The target is cytokinin riboside 5'-monophosphate phosphoribohydrolase from Barnesiella.

Target sequence: MQSITVFCSASDAIAPDYKHEAEVLGRWIGTHGYRLVYGGANGGLMEIVARCARENGSPVLGIITRHIIELGRSSQQPTELITTNNMGDRKRHLIEQGDIIVALPGGIGTIDELFDAITTKMLGSHDKPVIICNTGGLFDPLIQQFDRLRQQGFLRYDRPDLYRVVPDARACCELLGHENR

Starting minibinder sequence: SKREKIERLFEEKMKEYGIDENSTYDEFFDFAKKMLVYIEGLDDEEEYEVFREVGRELFEKYRNK

Here is the predicted structure of the unmutated complex.
């Protein structure tokens, strides 16, 4: 069984279109025999993707810090749990436990996780696909920044492909279906 | 050779940061992230590919520590 790691927002204050994207991906993961790996928190897109994956038959691995548990923010969706002592270990486990990495819409924490996946790929730690789900163009400025880094010589080497960009969750699911072939 | 150059770079920095055969995977992983700054200074794509290969071998060596 292959696993898909999802980085995404824990914020409940985001637009319904982003919430729908988490539902689409979660359902797809559940109906296609993947295990979900995620940050284990009980809010926002994190809760939605985990609930939809579990309800559609996926095992769900939550990777959560003791600090988040102590705050009472751990999700009840995980079927398995890895508890870590710090955020660095949590990011490492999130990458290690997945075979494919997907970033859904999110804030600074999601971008931190995305950069960790990209930089560890540059270092040779893994060769996993890193897919940026750019719903509504949320990540357009970030992608433009990567392009500028390449143009200005600050990103001289990016083999293998460090990331791929898709326009929404549906396109993400289509891409994941091809990766499985 | 490019391989020897890159191996020496990793060896020198591992020594500088106190990484040895007794280091844990967590300790090695934290050290390895500091190596990112050297990627811009690599001579060409072949040297970068060697950098990633040496990195991969070291990550595998420490994965169970």
């Amino acid at each position: 069984m292959q696993s898909i790691t999802v980085f995404c927002s824990a914020s409940d204050a985001i637009a319904p279109d982003y919430k729908h994207e988490a539902e689409v991906l979660g359902r797809w993961i559940g109906t296609h025999g993947y295990r979900l790996v995620y940050g284990g928190a009980n809010g926002g897109l994190m809760e939605i993707v985990a609930r939809c994956a579990r309800e559609n038959g996926s095992p769900v691995l939550g990777i959560i810090t003791r600090h988040i548990i102590e705050l009472g923010r751990s999700s009840q969706q995980p079927t398995e749990l890895i508890t870590t002592n710090n955020m660095g270990d949590r990011k490492r486990h999130l990458i290690e436990q997945g075979d494919i990495i997907v970033a859904l819409p999110g804030g600074i924490g999601t971008i931190d996780e995305l950069f960790d996946a990209i930089t560890t790929k540059m270092l040779g730690s893994h060769d996993k696909p890193v897919i940026i789900c750019n719903t509504g163009g949320l990540f357009d400025p970030l992608i433009q920044q990567f392009d500028r880094l390449r143009q200005q010589g600050f990103l001289r080497y990016d083999r293998p492909d460090l990331y791929r960009v898709v326009p929404d969750a549906r396109a993400c699911c289509e891409l994941l279906g091809h990766e499985n072939r | 050779s490019k391989r020897e150059k890159i191996e020496r770079l990793f060896e020198e920095k591992m020594k500088e940061y106190g990484i040895d055969e007794n280091s844990t995977y967590d300790e090695f992983f934290d050290f390895a992230k500091k190596m990112l700054v050297y990627i811009e200074g690599l001579d060409d794509e072949e040297e970068y590919e060697v950098f990633r290969e040496v990195g991969r071998e070291l990550f595998e060596k420490y994965r169970n520590k």

All structures and binding outcomes here are computed predictions, and none has been checked by experiment.

The first variant, K33D+E40R, is predicted to bind far worse than the starting design, which serves as the template until a variant improves on it. In the binder's helix 2, K33 forms a salt bridge with target D116, while E40 rests against target F154 and makes a backbone hydrogen bond to R156. The variant has no reliable bound arrangement. An aspartate facing D116 and an arginine near R156 could each be repelled, but their effects cannot be separated.

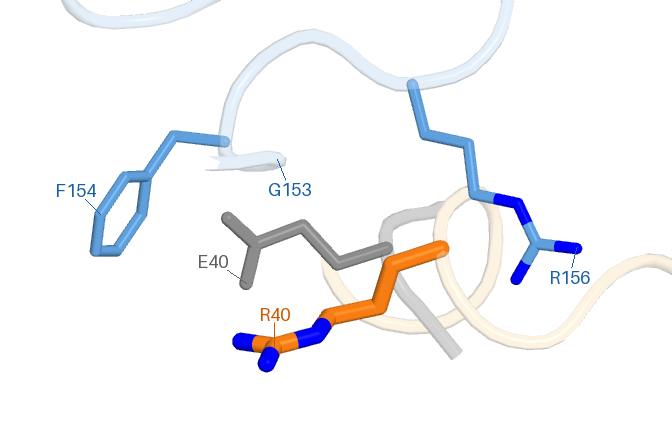
E40R is shown with the old side chain in gray, the new one in orange, and target G153, F154 and R156 in blue. The close-ups each come from a single predicted structure, whose polar contacts are dashed; the text follows the consensus of the predictions, so the two can differ.

With R56L, the binder is expected to grip the target far less well. R56, in helix 3, pairs with target D127. Leucine cannot form that salt bridge, which may be why the binder can no longer be placed with confidence.

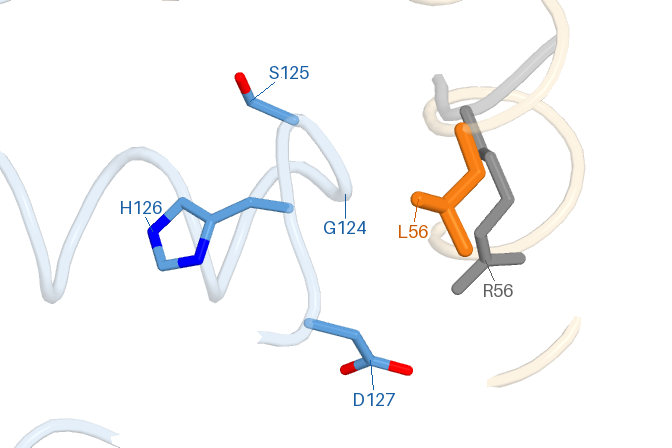
R56L is shown beside target G124, S125, H126 and D127.

The F29L variant is about equal to the template in predicted binding. F29, in helix 2, lies against target R92 and T120, and the smaller leucine reaches only R92. New hydrogen bonds elsewhere, including those from binder R63 to target S125, may offset the loss. The template keeps F29.

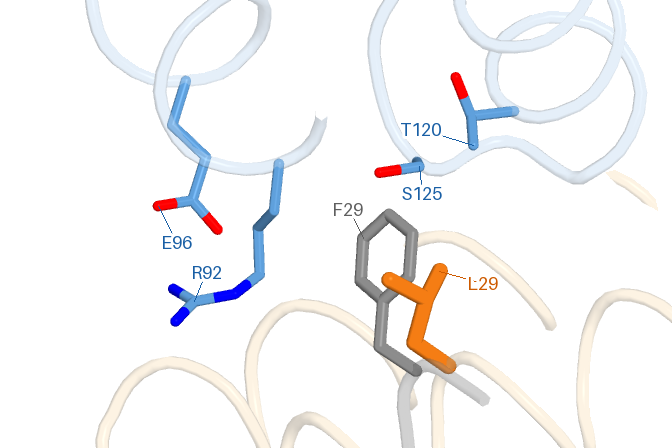
F29L is shown with target R92, E96, T120 and S125.

Introduced into the binder, E40M lowers the predicted affinity. Methionine preserves both the packing against target F154 and the backbone bond to R156, but nearby binder L42 loses its own bond to R156. A negative charge may be useful beside this arginine-bearing target loop.

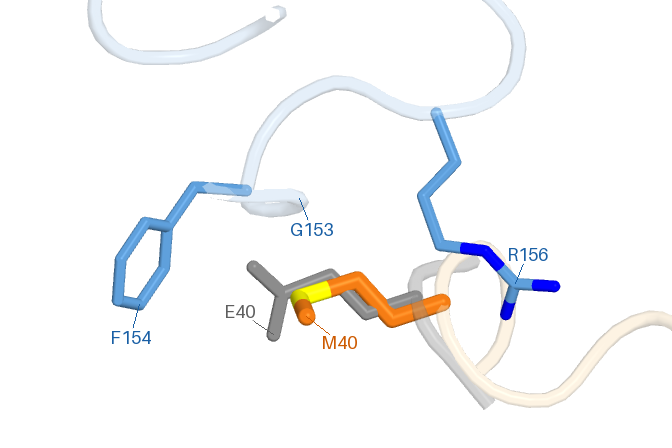
E40M is shown near target G153, F154 and R156.

Against the template, L42I+E45Y is modelled as far weaker. L42, in the loop between binder helices 2 and 3, makes backbone hydrogen bonds to target R156 and Y157, whereas isoleucine hardly reaches them. Early in helix 3, tyrosine retains E45's contact with target Y157 and adds a backbone bond, but gives up the salt bridge to R159. Binder E40 also loses its contacts, suggesting that this whole stretch has loosened.

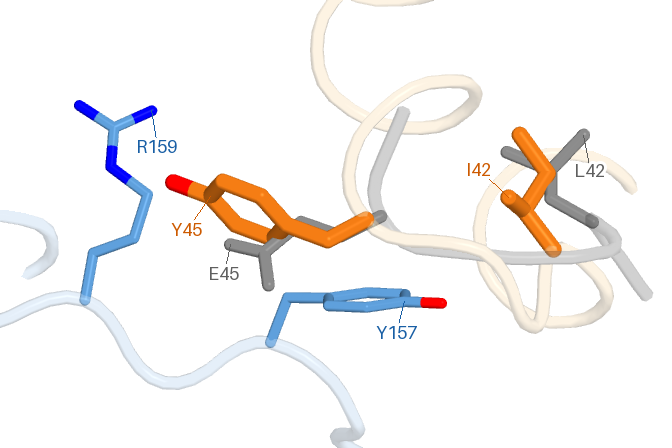
L42I+E45Y is shown with target Y157 and R159.

R56I is predicted to make a worse binder. Isoleucine touches target G124 in place of the salt bridge to D127, and binder R52 now sits close to the like charge of target R159. The penalty is smaller than with leucine, but both results suggest that hydrophobic bulk cannot replace the charge at position 56.

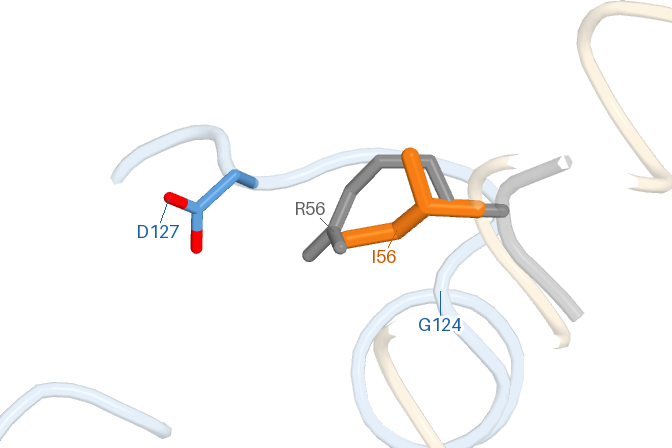
R56I is shown beside target G124 and D127.

With D26S+A32R, the binder's computed grip is far poorer. In helix 2, D26 forms a salt bridge with target R92 while lying near the negative D89, and A32 only grazes target L123. No dependable complex emerges for the variant. A long, charged arginine may fit badly beside L123, although the pair does not reveal which mutation is responsible.

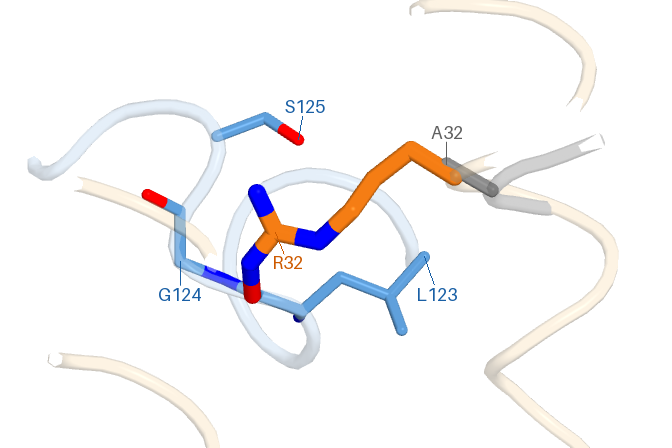
A32R is shown with target L123, G124 and S125.

The E40D+E45P variant is a weaker predicted binder than the template. The shorter aspartate keeps the backbone bond to target R156 but no longer reaches F154. Proline still touches target Y157 but cannot pair with R159, and the bridge from binder R56 to target D127 also disappears. These lost charge pairs plausibly outweigh the new packing of binder I39 and L42 against target Y157.

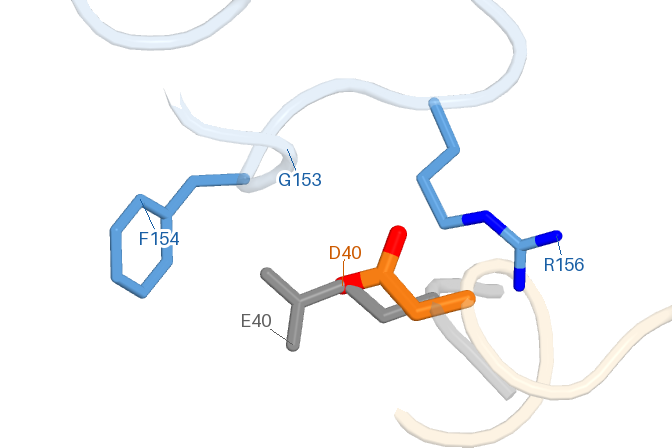
E40D is shown near target G153, F154 and R156.

Placed in the binder's loop, D43E leaves the predicted affinity about the same. Either residue hydrogen-bonds to target Y157 through the backbone, so a longer side chain of the same charge probably matters little. The template is unchanged.

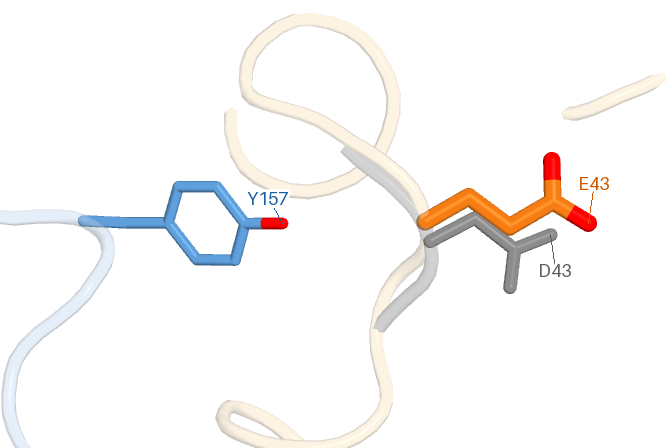
D43E is shown beside target Y157.

Compared with the template, R52H+R63E is computed to be far weaker. Both positions are in helix 3. R52 hydrogen-bonds to the backbone of target K121 and H126, lies against M122, G124 and P160, and forms a salt bridge with D127. Binder R63 merely brushes target E96 and S125. The variant finds no convincing position on the target. Histidine is probably too short and too weakly charged to replace R52, though a glutamate near target E96 could also contribute.

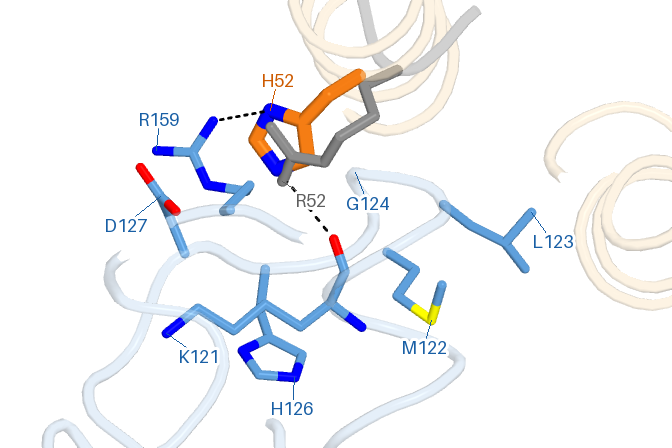
R52H is shown among target K121, M122, G124, H126 and D127.

L36V+E40D is predicted to be a neutral change. L36, in helix 2, contacts target T119 and L123, and valine retains only T119. Aspartate again gives up target F154 while holding the backbone bond to R156. Both trims appear tolerable, which points to proline as the likelier problem in E40D+E45P. Neither mutation is kept.

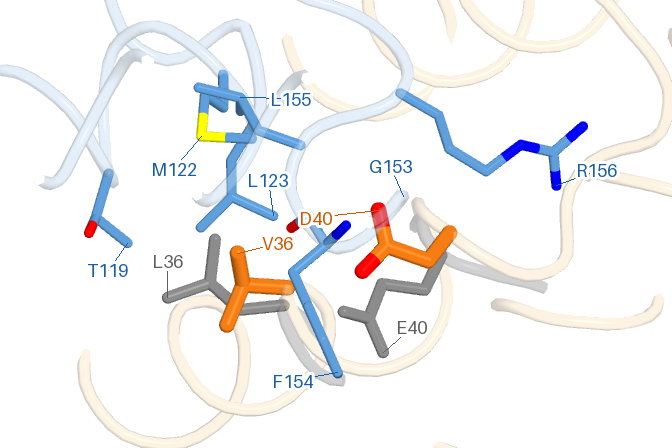
L36V+E40D is shown with target T119, L123, F154 and R156.

With F29Y, the binder is predicted to grip the target better. Tyrosine stays against target R92, though it loses T120 in this model and gains no new contact, so the contacts do not explain the improvement. Since leucine is neutral here, one possibility is that a ring with a polar tip suits the partly charged surroundings. This variant becomes the template.

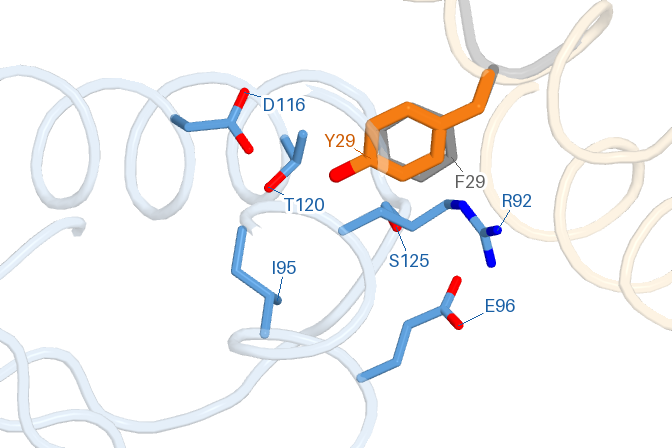
F29Y is shown among target R92, I95, E96, D116, T120 and S125.

The D26S+D43E variant is a stronger predicted binder than the new template. Serine gives up the salt bridge to target R92, but replaces the like-charge encounter with D89 by a hydrogen bond. Binder residue 43 only skims target R156 and Y157 before and after, while binder R63 gains a bond to the backbone of target S125. Because D43E alone is neutral on the earlier template, relief of repulsion at position 26 is the likelier cause. Both mutations join F29Y in the template.

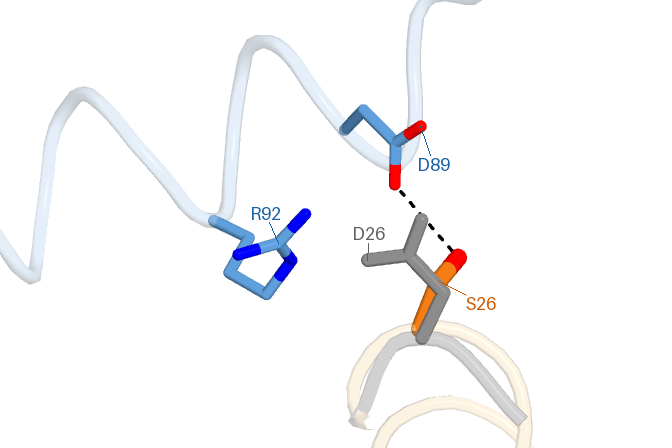
D26S is shown beside target D89 and R92.

Introduced into helix 3, Y48I sharply reduces the predicted affinity. Y48 lies against target Y157 and hydrogen-bonds to the backbone of R159. Isoleucine, with neither ring nor hydroxyl, touches target R156 instead. Binder L42 and D44 also lose their backbone bonds to target Y157, suggesting that the tyrosine helps hold the two loops together.

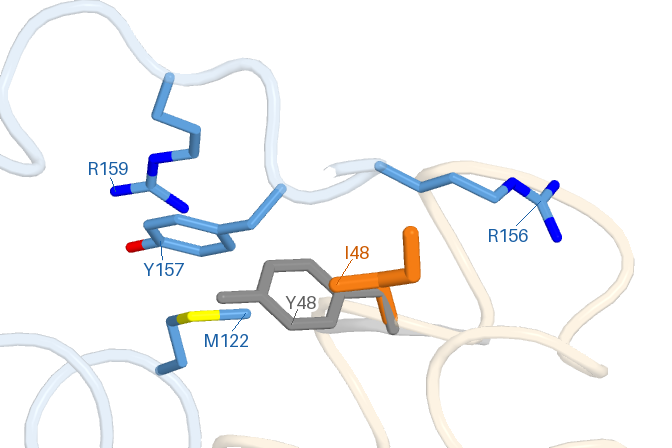
Y48I is shown with target M122, R156, Y157 and R159.

Set against the template, E40D+G55N is far weaker in the prediction. Position 40 keeps its backbone bond to target R156. G55, in helix 3, scarcely meets target L123, whereas asparagine hydrogen-bonds to that residue's backbone and to S125. Yet binder Y29, I39 and E45 lose their packing against target T120, M122 and R159, respectively. A side chain in the space left by glycine may shift the binder, costing more than the new bonds return.

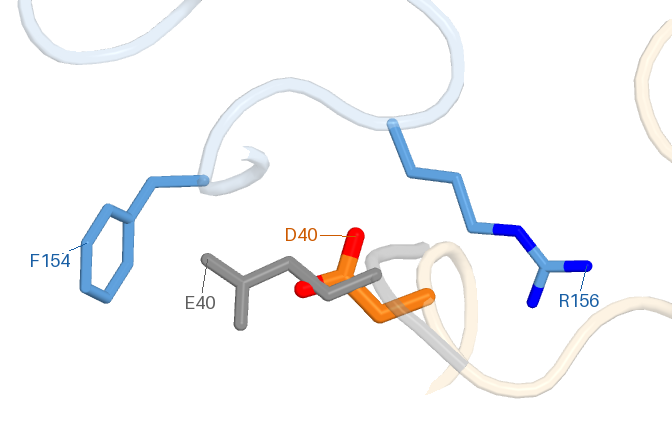
E40D is shown beside target F154 and R156.

R52G is expected to make a far worse binder. Glycine removes the side chain that ties target K121, H126 and D127 to helix 3, and it may also destabilize that helix. No trustworthy bound structure results. As a single mutation, it supports the inference that R52 is an anchor.

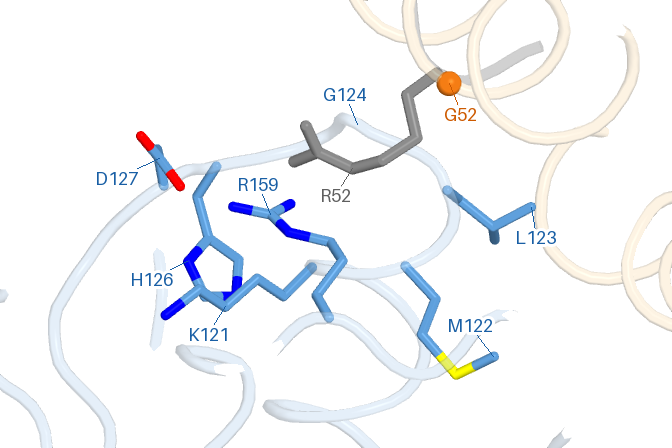
R52G is shown among target K121, M122, G124, H126 and D127.

With L36V+G55N, the modelled grip is far weaker. Valine keeps both target T119 and L123 this time, and asparagine again bonds to L123 and S125. However, binder Y29 loses target T120, and binder E45 loses its salt bridge to target R159. L36V and E40D are tolerated together on the earlier template, so G55N is the likely liability in both variants that carry it.

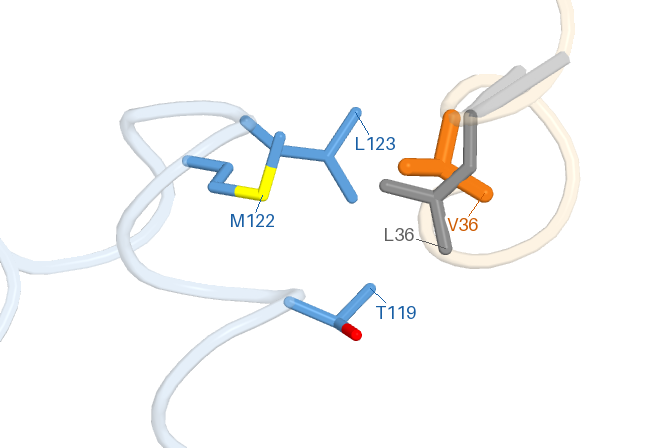
L36V is shown with target T119, M122 and L123.

The F59L variant is predicted to bind far more weakly than the template. F59, in helix 3, spans target L123 and S125, while leucine reaches only S125. Binder Y29 and E45 also lose packing against target T120 and R159. The large ring probably helps seat the binder over L123 in a way that a smaller hydrophobic residue cannot.

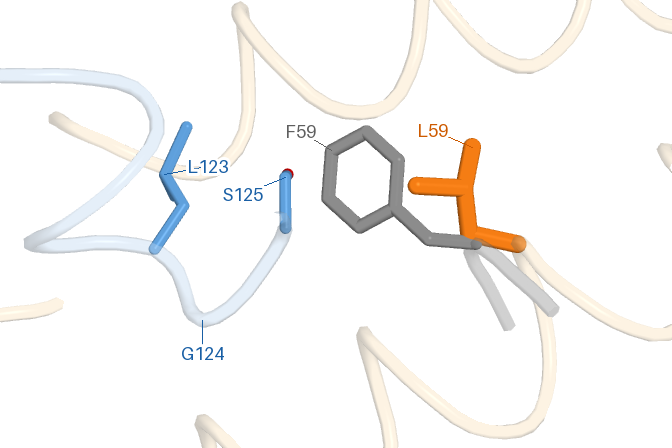
F59L is shown beside target L123, G124 and S125.

The best design is therefore D26S+F29Y+D43E, which has a confidently modelled interface and is predicted to bind far better than the start.

Final sequence: SKREKIERLFEEKMKEYGIDENSTYSEFYDFAKKMLVYIEGLEDEEEYEVFREVGRELFEKYRNK

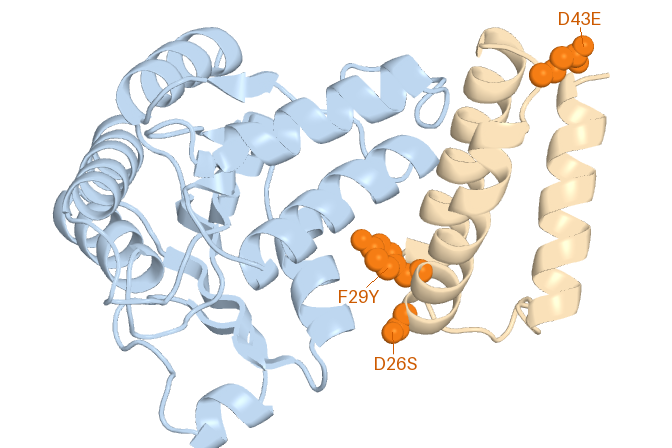
The whole final complex is shown with the target in pale blue, the binder in pale orange, and the side chains of D26S+F29Y+D43E as orange spheres.

Against this target, the predictions favor a binder that surrounds the target's K121 to D127 segment with both charge and hydrophobic packing. Binder positions 52 and 56 do best as arginines pairing with target D127. Binder L36, I39, F51 and F59 cover target M122 and L123, with valine tolerated at 36 but the aromatic ring preferred at 59. Along the target's R156 to R159 loop, the models favor binder Y48, acidic residues at 40 and 45, and a binder loop whose backbone bonds stay intact. In helix 2, they favor tyrosine at 29 and probably a small, neutral hydrogen-bonding residue at 26, while retaining Y25 against target E96 and K33 against target D116.

The predictions argue against removing the arginines at 52 and 56, shrinking the rings at 48 and 59, or placing like charges face to face. Extra bulk at G55, and possibly at A32, is also best avoided, since even new hydrogen bonds can come at the expense of the surrounding fit.